# Substitutions in a minibinder against a putative pre-16S rRNA nuclease

A methionine, set in a loop alongside two isoleucines and a proline, marks the site examined on the target, a putative pre-16S rRNA nuclease from Verrucomicrobiota. The binder is a helical minibinder of 93 residues. All structures and outcomes below are computed, and none has been checked by experiment.

Target sequence: MNYLGIDWGEKRIGLAFADEIGIAMPLQAAVAASKKERMRHIAEMITQRRAQELVVGYPLNMDGSIGFKAKEVDVFIEELEKRFRLPIHRVDERLSSHSVEQGLRGQKKKPTRQSGEIDSRAAALILQDFIEERSIRSGL

Starting binder sequence: SEEARELLDLIARYLRRLREFLQRRVAEARAGGEGGAEEDERLIEKVRAAERRAREVRAAFTREELERFLRHLEEVNARYPGLSEQVDMLRAL

In the starting complex, binder helix 1 lies along this target loop, from D19 to P26, and binder helix 4 meets target residues M25 to Q28. Each step modifies the current lead, the best design so far, and is compared with it.

## Step 1: R48→E

For R48→E, the model expects binding to hold. This position in binder helix 2 has no stable contact with the target under either charge, and the starting design remains the current lead.

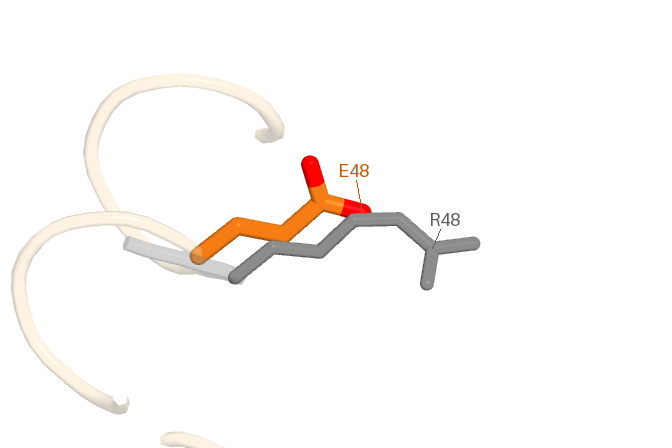
R48→E, with the old side chain gray and the new one orange; target residues, blue in close-ups, are too distant to appear here. Dashes in these pictures mark polar contacts in a single prediction; the description keeps to bonds found in a majority of the models.

## Step 2: R79→N

The R79→N variant is predicted to perform on par with the current lead and is not kept. Neither side chain engages the target from helix 3. Elsewhere, binder R13 loses its packing against target I23 at no evident cost.

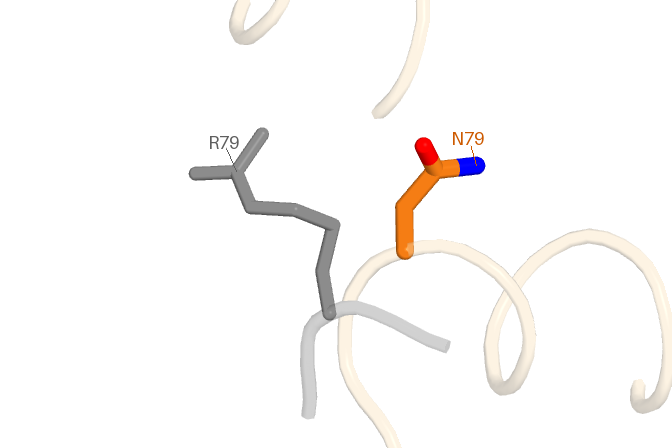
R79→N, with no target residue near enough to be drawn.

## Step 3: Y14→K

With Y14→K, modelled binding drops sharply. In helix 1, the tyrosine hydrogen-bonds to target D19 and rests against D19, I21, I23 and M25. The lysine variant cannot be placed reliably on the target and is discarded. A flexible, charged chain probably cannot replace a ring that covers nonpolar residues while presenting a hydroxyl to the aspartate.

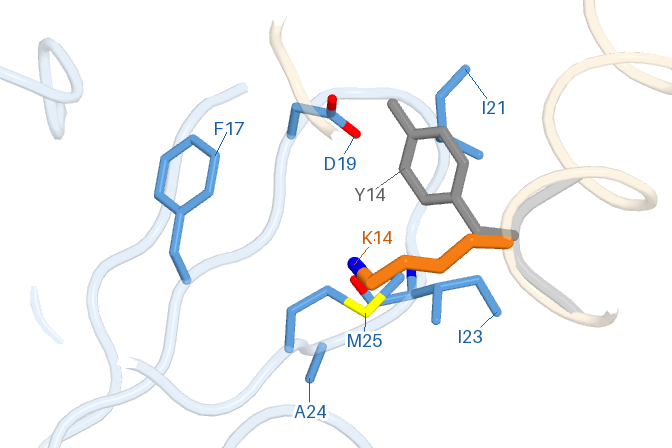
Y14→K laid onto the earlier pose, with target F17, D19, I21, I23, A24 and M25.

## Step 4: G82→A

Predicted engagement of the target intensifies greatly with G82→A. The glycine, in a binder loop, only grazes target F17, D19 and M25, whereas alanine packs against F17, and neighbouring binder L83 gains contact with target M25. The methyl group plausibly fills a small gap and may also steady the loop. This variant becomes the current lead.

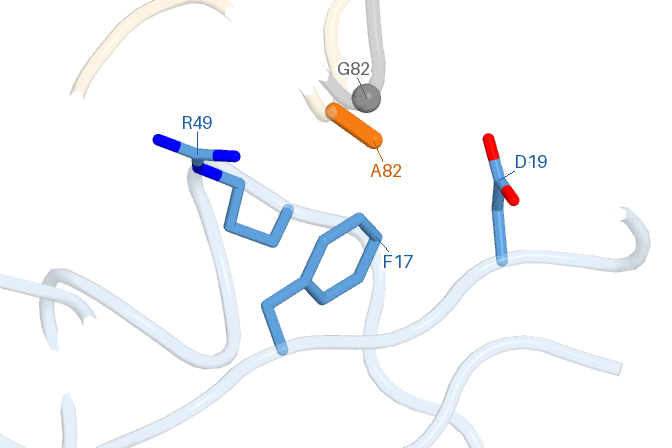
G82→A, with target F17, D19 and R49.

## Step 5: L83→F and Q86→W

For L83→F with Q86→W, the computed consequence is a large loss of binding, and neither is kept. In helix 4, F83 gives up the leucine's contact with target M25, while W86 still touches M25 but lacks the glutamine's hydrogen bond to the target P26 backbone. Binder A82 also leaves target F17, although binder Y80 gains a hydrogen bond to target E20. The two substitutions' effects cannot be separated.

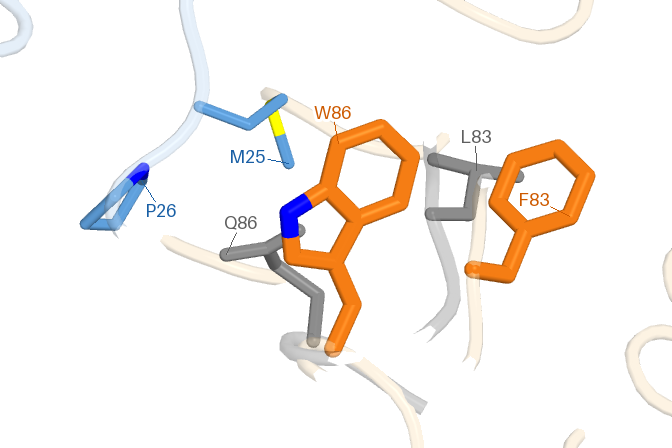
Q86→W and L83→F, with target M25 and P26.

## Step 6: Q86→Y

For Q86→Y alone, the model expects binding to fall steeply. Tyrosine lies against target M25 and P26 and hydrogen-bonds to the backbone of M25 instead of P26. The added packing does not compensate, which suggests that glutamine's size and bonding geometry matter here. Q86 stays.

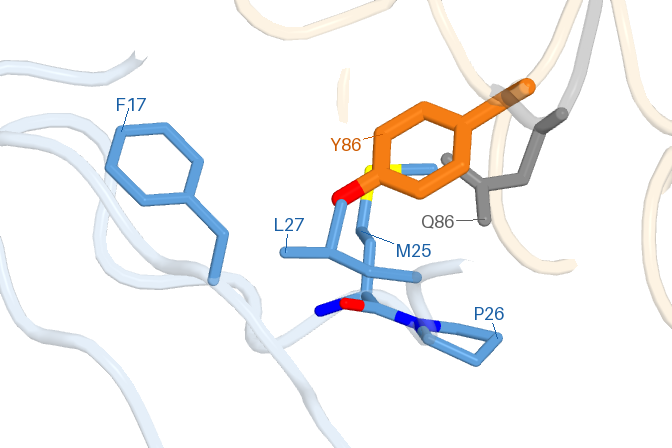
Q86→Y, with target F17, M25, P26 and L27.

## Step 7: L10→F and R13→Q

The variant carrying L10→F and R13→Q is predicted to perform far worse than the current lead and is dropped. In helix 1, F10 reaches target P26 as well as M25, and Q13 keeps the contact with target I23. The binder's A82 backbone gains a hydrogen bond to target R49 and its M89 meets target L27, but binder Y14 loses target M25. The pair alone does not show which substitution is responsible.

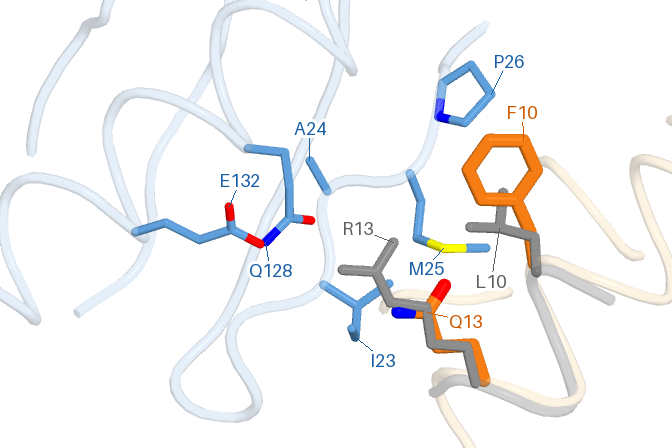
L10→F and R13→Q, with target I23, A24, M25, P26, Q128 and E132.

## Step 8: S84→G

With S84→G, modelled binding holds steady. The hydrogen bond from this helix 4 serine to target R49 disappears, so it seems to contribute little. The current lead is unchanged.

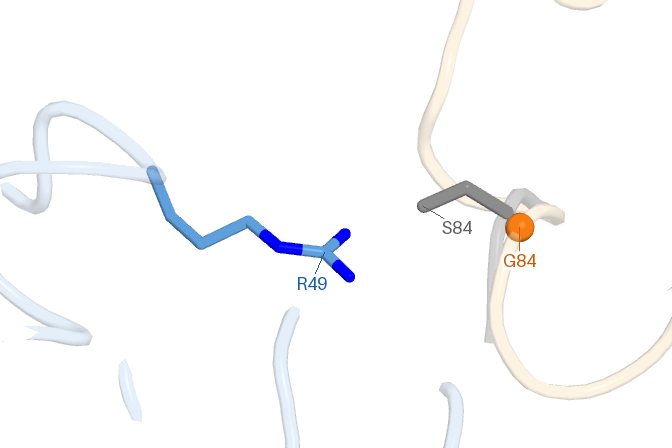
S84→G, with target R49.

## Step 9: E6→S

Predicted engagement persists at about the same level with E6→S, which is not adopted. Serine removes a salt bridge between binder helix 1 and target R121. Such pairs often yield little net energy because water solvates the separated charges well.

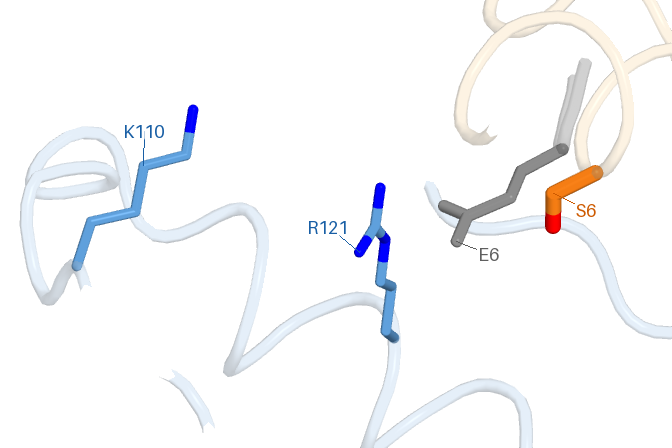
E6→S, with target K110 and R121.

## Step 10: L10→F

The computed consequence of L10→F alone is a large loss of binding. Where leucine touches target M25, phenylalanine touches M25, P26 and A124. Binder A82, E85 and M89 also gain contacts with target R49, Q28 and L27, respectively. These gains do not explain the decline, though the ring may strain the fit. This substitution could by itself account for step 7, and L10 stays.

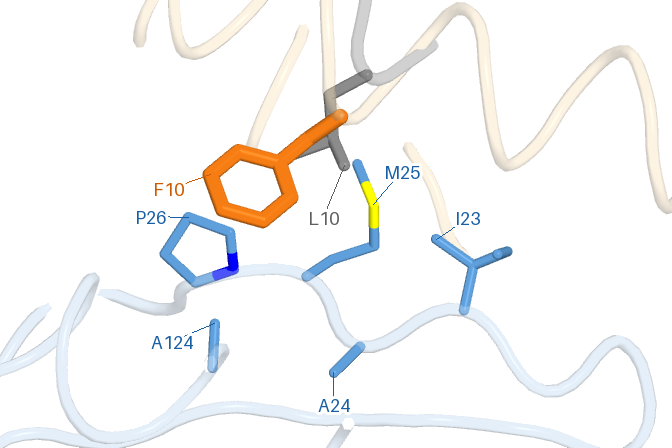
L10→F, with target I23, A24, M25, P26 and A124.

## Step 11: E2→P and E45→A

For E2→P with E45→A, the model expects binding to hold. Neither position, in helices 1 and 2 respectively, has a lasting target contact before or after. Binder E3 no longer sits near the like charge of target E117, without apparent benefit, and the pair is set aside.

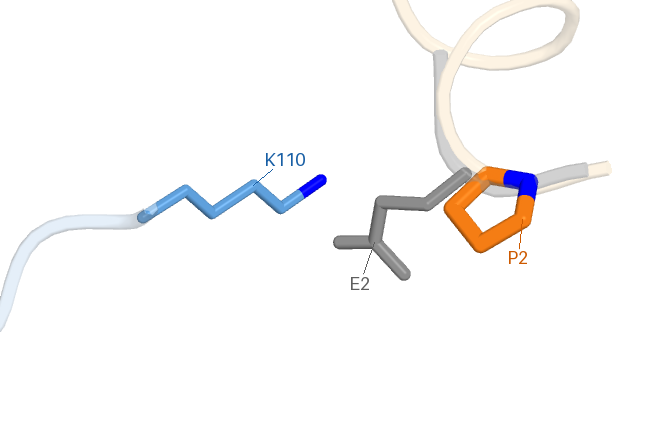
E2→P, with target K110.

## Step 12: R13→H

The R13→H variant is predicted to match the current lead, which stays in place. Histidine rests on target I23 as arginine does, suggesting that this contact does not require arginine. Binder L83 loses its contact with target M25 without a clear penalty.

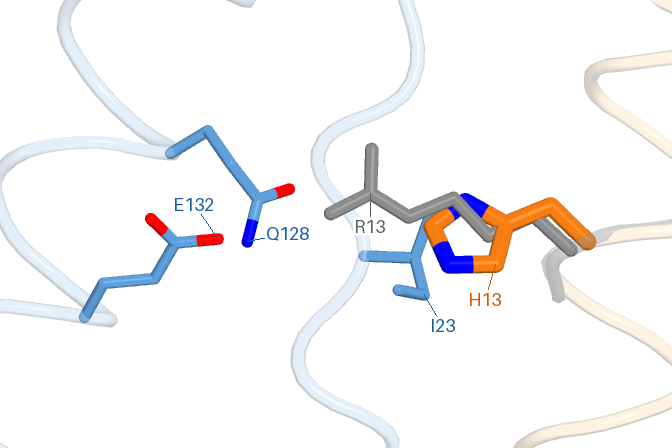
R13→H, with target I23, Q128 and E132.

## Step 13: F21→L and Q86→E

With F21→L and Q86→E, modelled binding drops sharply, and both are discarded. In helix 1, L21 keeps target I21 but loses E20. Binder E86 stays against target M25 but loses the bond to the P26 backbone, possibly because glutamate lacks glutamine's hydrogen-bond donor. New hydrogen bonds from binder R17 to the target I21 backbone and from the binder A82 backbone to target R49 do not offset the loss. Neither substitution is tested alone.

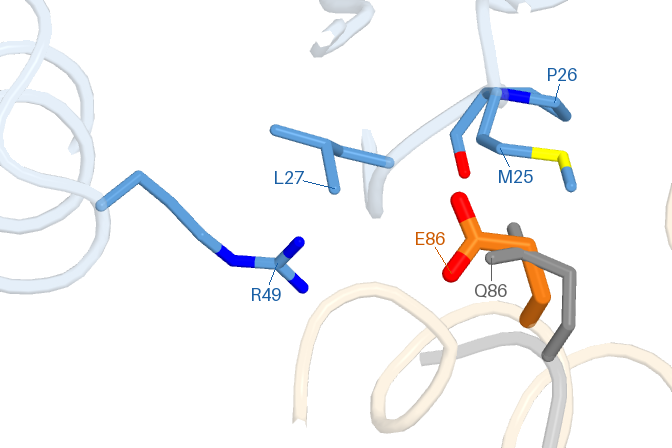
Q86→E, with target M25, P26, L27 and R49.

## Step 14: E6→D and Y14→K

Predicted engagement wanes with E6→D and Y14→K, and the binder adopts a different pose. D6 touches target I136 in place of the salt bridge to R121. K14 leaves the target loop, packs against target L95, hydrogen-bonds to its backbone and pairs with target E133. Together with step 3, this suggests that Y14 anchors the original pose. Neither change is kept.

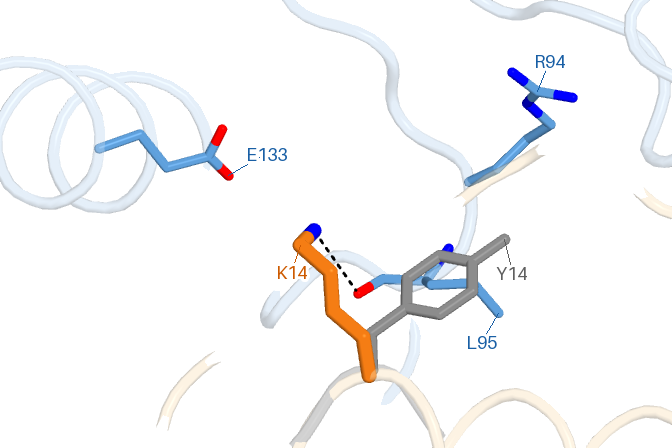
Y14→K with the old binder laid onto the new pose, beside target R94, L95 and E133.

## Step 15: F21→T and V87→I

For F21→T with V87→I, the computed consequence is a gain in binding, and both enter the current lead. Threonine retains target I21 and releases E20, while position 87 in helix 4 has no persistent target contact with either residue. Binder R17 gains packing against target I21, and binder E3 is no longer close to target E117. The helices may settle better against the loop, but neither substitution can be credited alone.

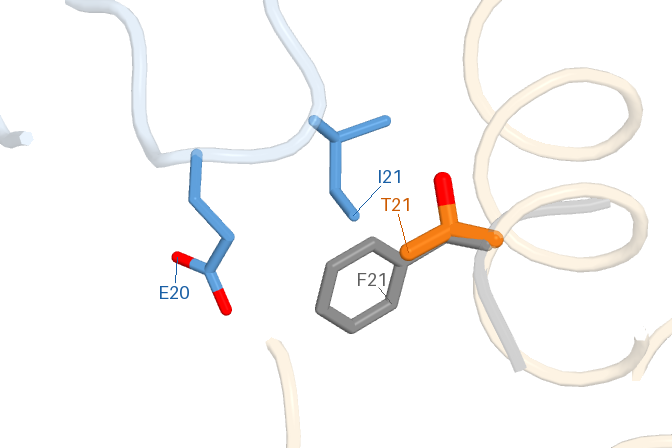
F21→T, with target E20 and I21.

## Step 16: E6→M

For E6→M, the model expects binding to hold. Methionine only brushes target R121, again suggesting that the glutamate's salt bridge is dispensable. The current lead keeps E6.

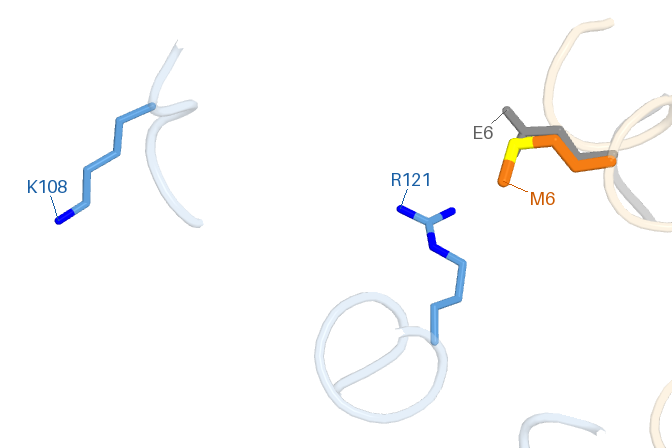
E6→M, with target K108 and R121.

## Step 17: L83→M

The L83→M variant is predicted to outperform the current lead and replaces it. Both side chains pack against target M25, and binder E3 returns to the vicinity of target E117, so the contacts do not explain the gain. Unbranched, flexible methionine may simply conform better to the target's methionine.

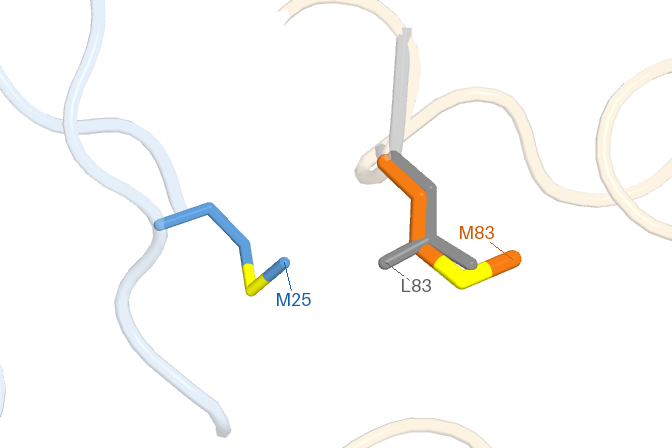
L83→M, with target M25.

## Step 18: T21→A

With T21→A, modelled binding holds steady. Alanine scarcely reaches target I21, which threonine packs against, so this contact appears to be of minor importance. T21 is retained.

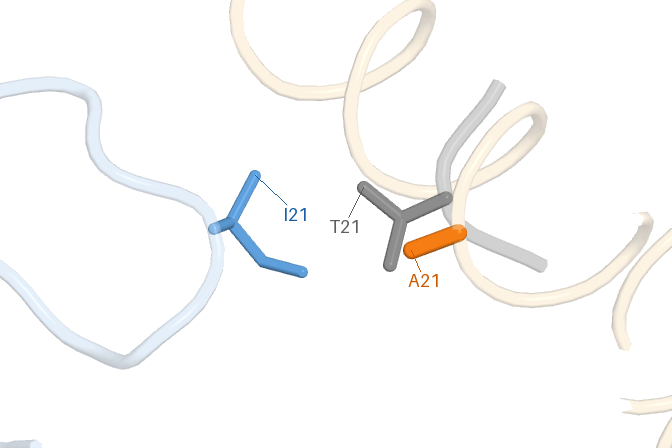
T21→A, with target I21.

## Step 19: A82→G

Predicted engagement wanes with A82→G. Glycine exchanges packing against target F17 for a backbone hydrogen bond to target D19, and binder Y14 and M83 both lose target M25. Binder E85 gains a hydrogen bond to the target Q28 backbone and a salt bridge to target R49, but these polar contacts apparently cannot replace the nonpolar ones. A82 stays.

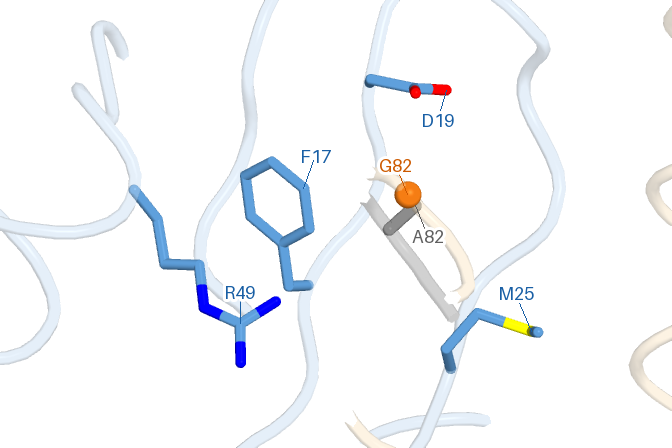
A82→G, with target F17, D19, M25 and R49.

## The design with F21→T, G82→A, L83→M and V87→I

The best design overall comes from step 17. It is predicted to bind far better than the starting design, and its interface is modelled with confidence.

Final binder sequence: SEEARELLDLIARYLRRLRETLQRRVAEARAGGEGGAEEDERLIEKVRAAERRAREVRAAFTREELERFLRHLEEVNARYPAMSEQIDMLRAL

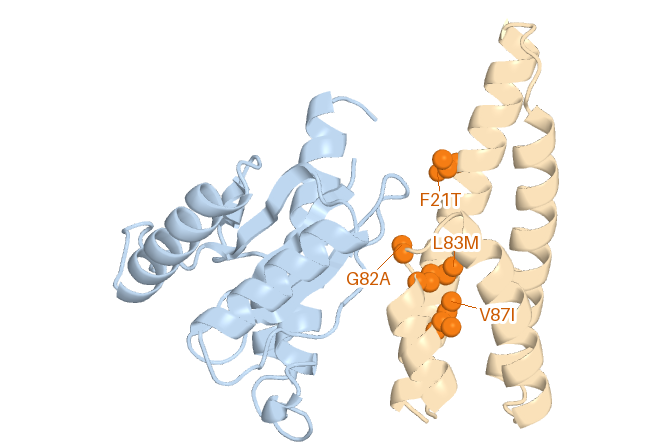
The whole final complex, with the target pale blue, the binder pale orange and side chains that differ from the start as orange spheres.

## What the predictions favor

The predictions favor a binder that fits closely around target F17 and the loop bearing I21, I23 and M25. Binder position 14 calls for tyrosine, which covers the loop and hydrogen-bonds to target D19, and position 86 for glutamine, which bonds to the target P26 backbone. Alanine at 82, against target F17, gives the largest predicted gain. Leucine at 10 and methionine at 83 suit target M25. Threonine at 21 and isoleucine at 87 are favored as a pair, with alanine serving about equally at 21.

The substitutions to avoid are lysine at 14, glycine at 82, phenylalanine at 10 and tyrosine at 86. Phenylalanine at 83 and tryptophan or glutamate at 86 are also suspect, though they appear only in paired changes. The polar contacts of binder positions 6 and 84 seem optional. In these models, a well-fitting side chain at the loop counts for more than added bulk or extra peripheral contacts.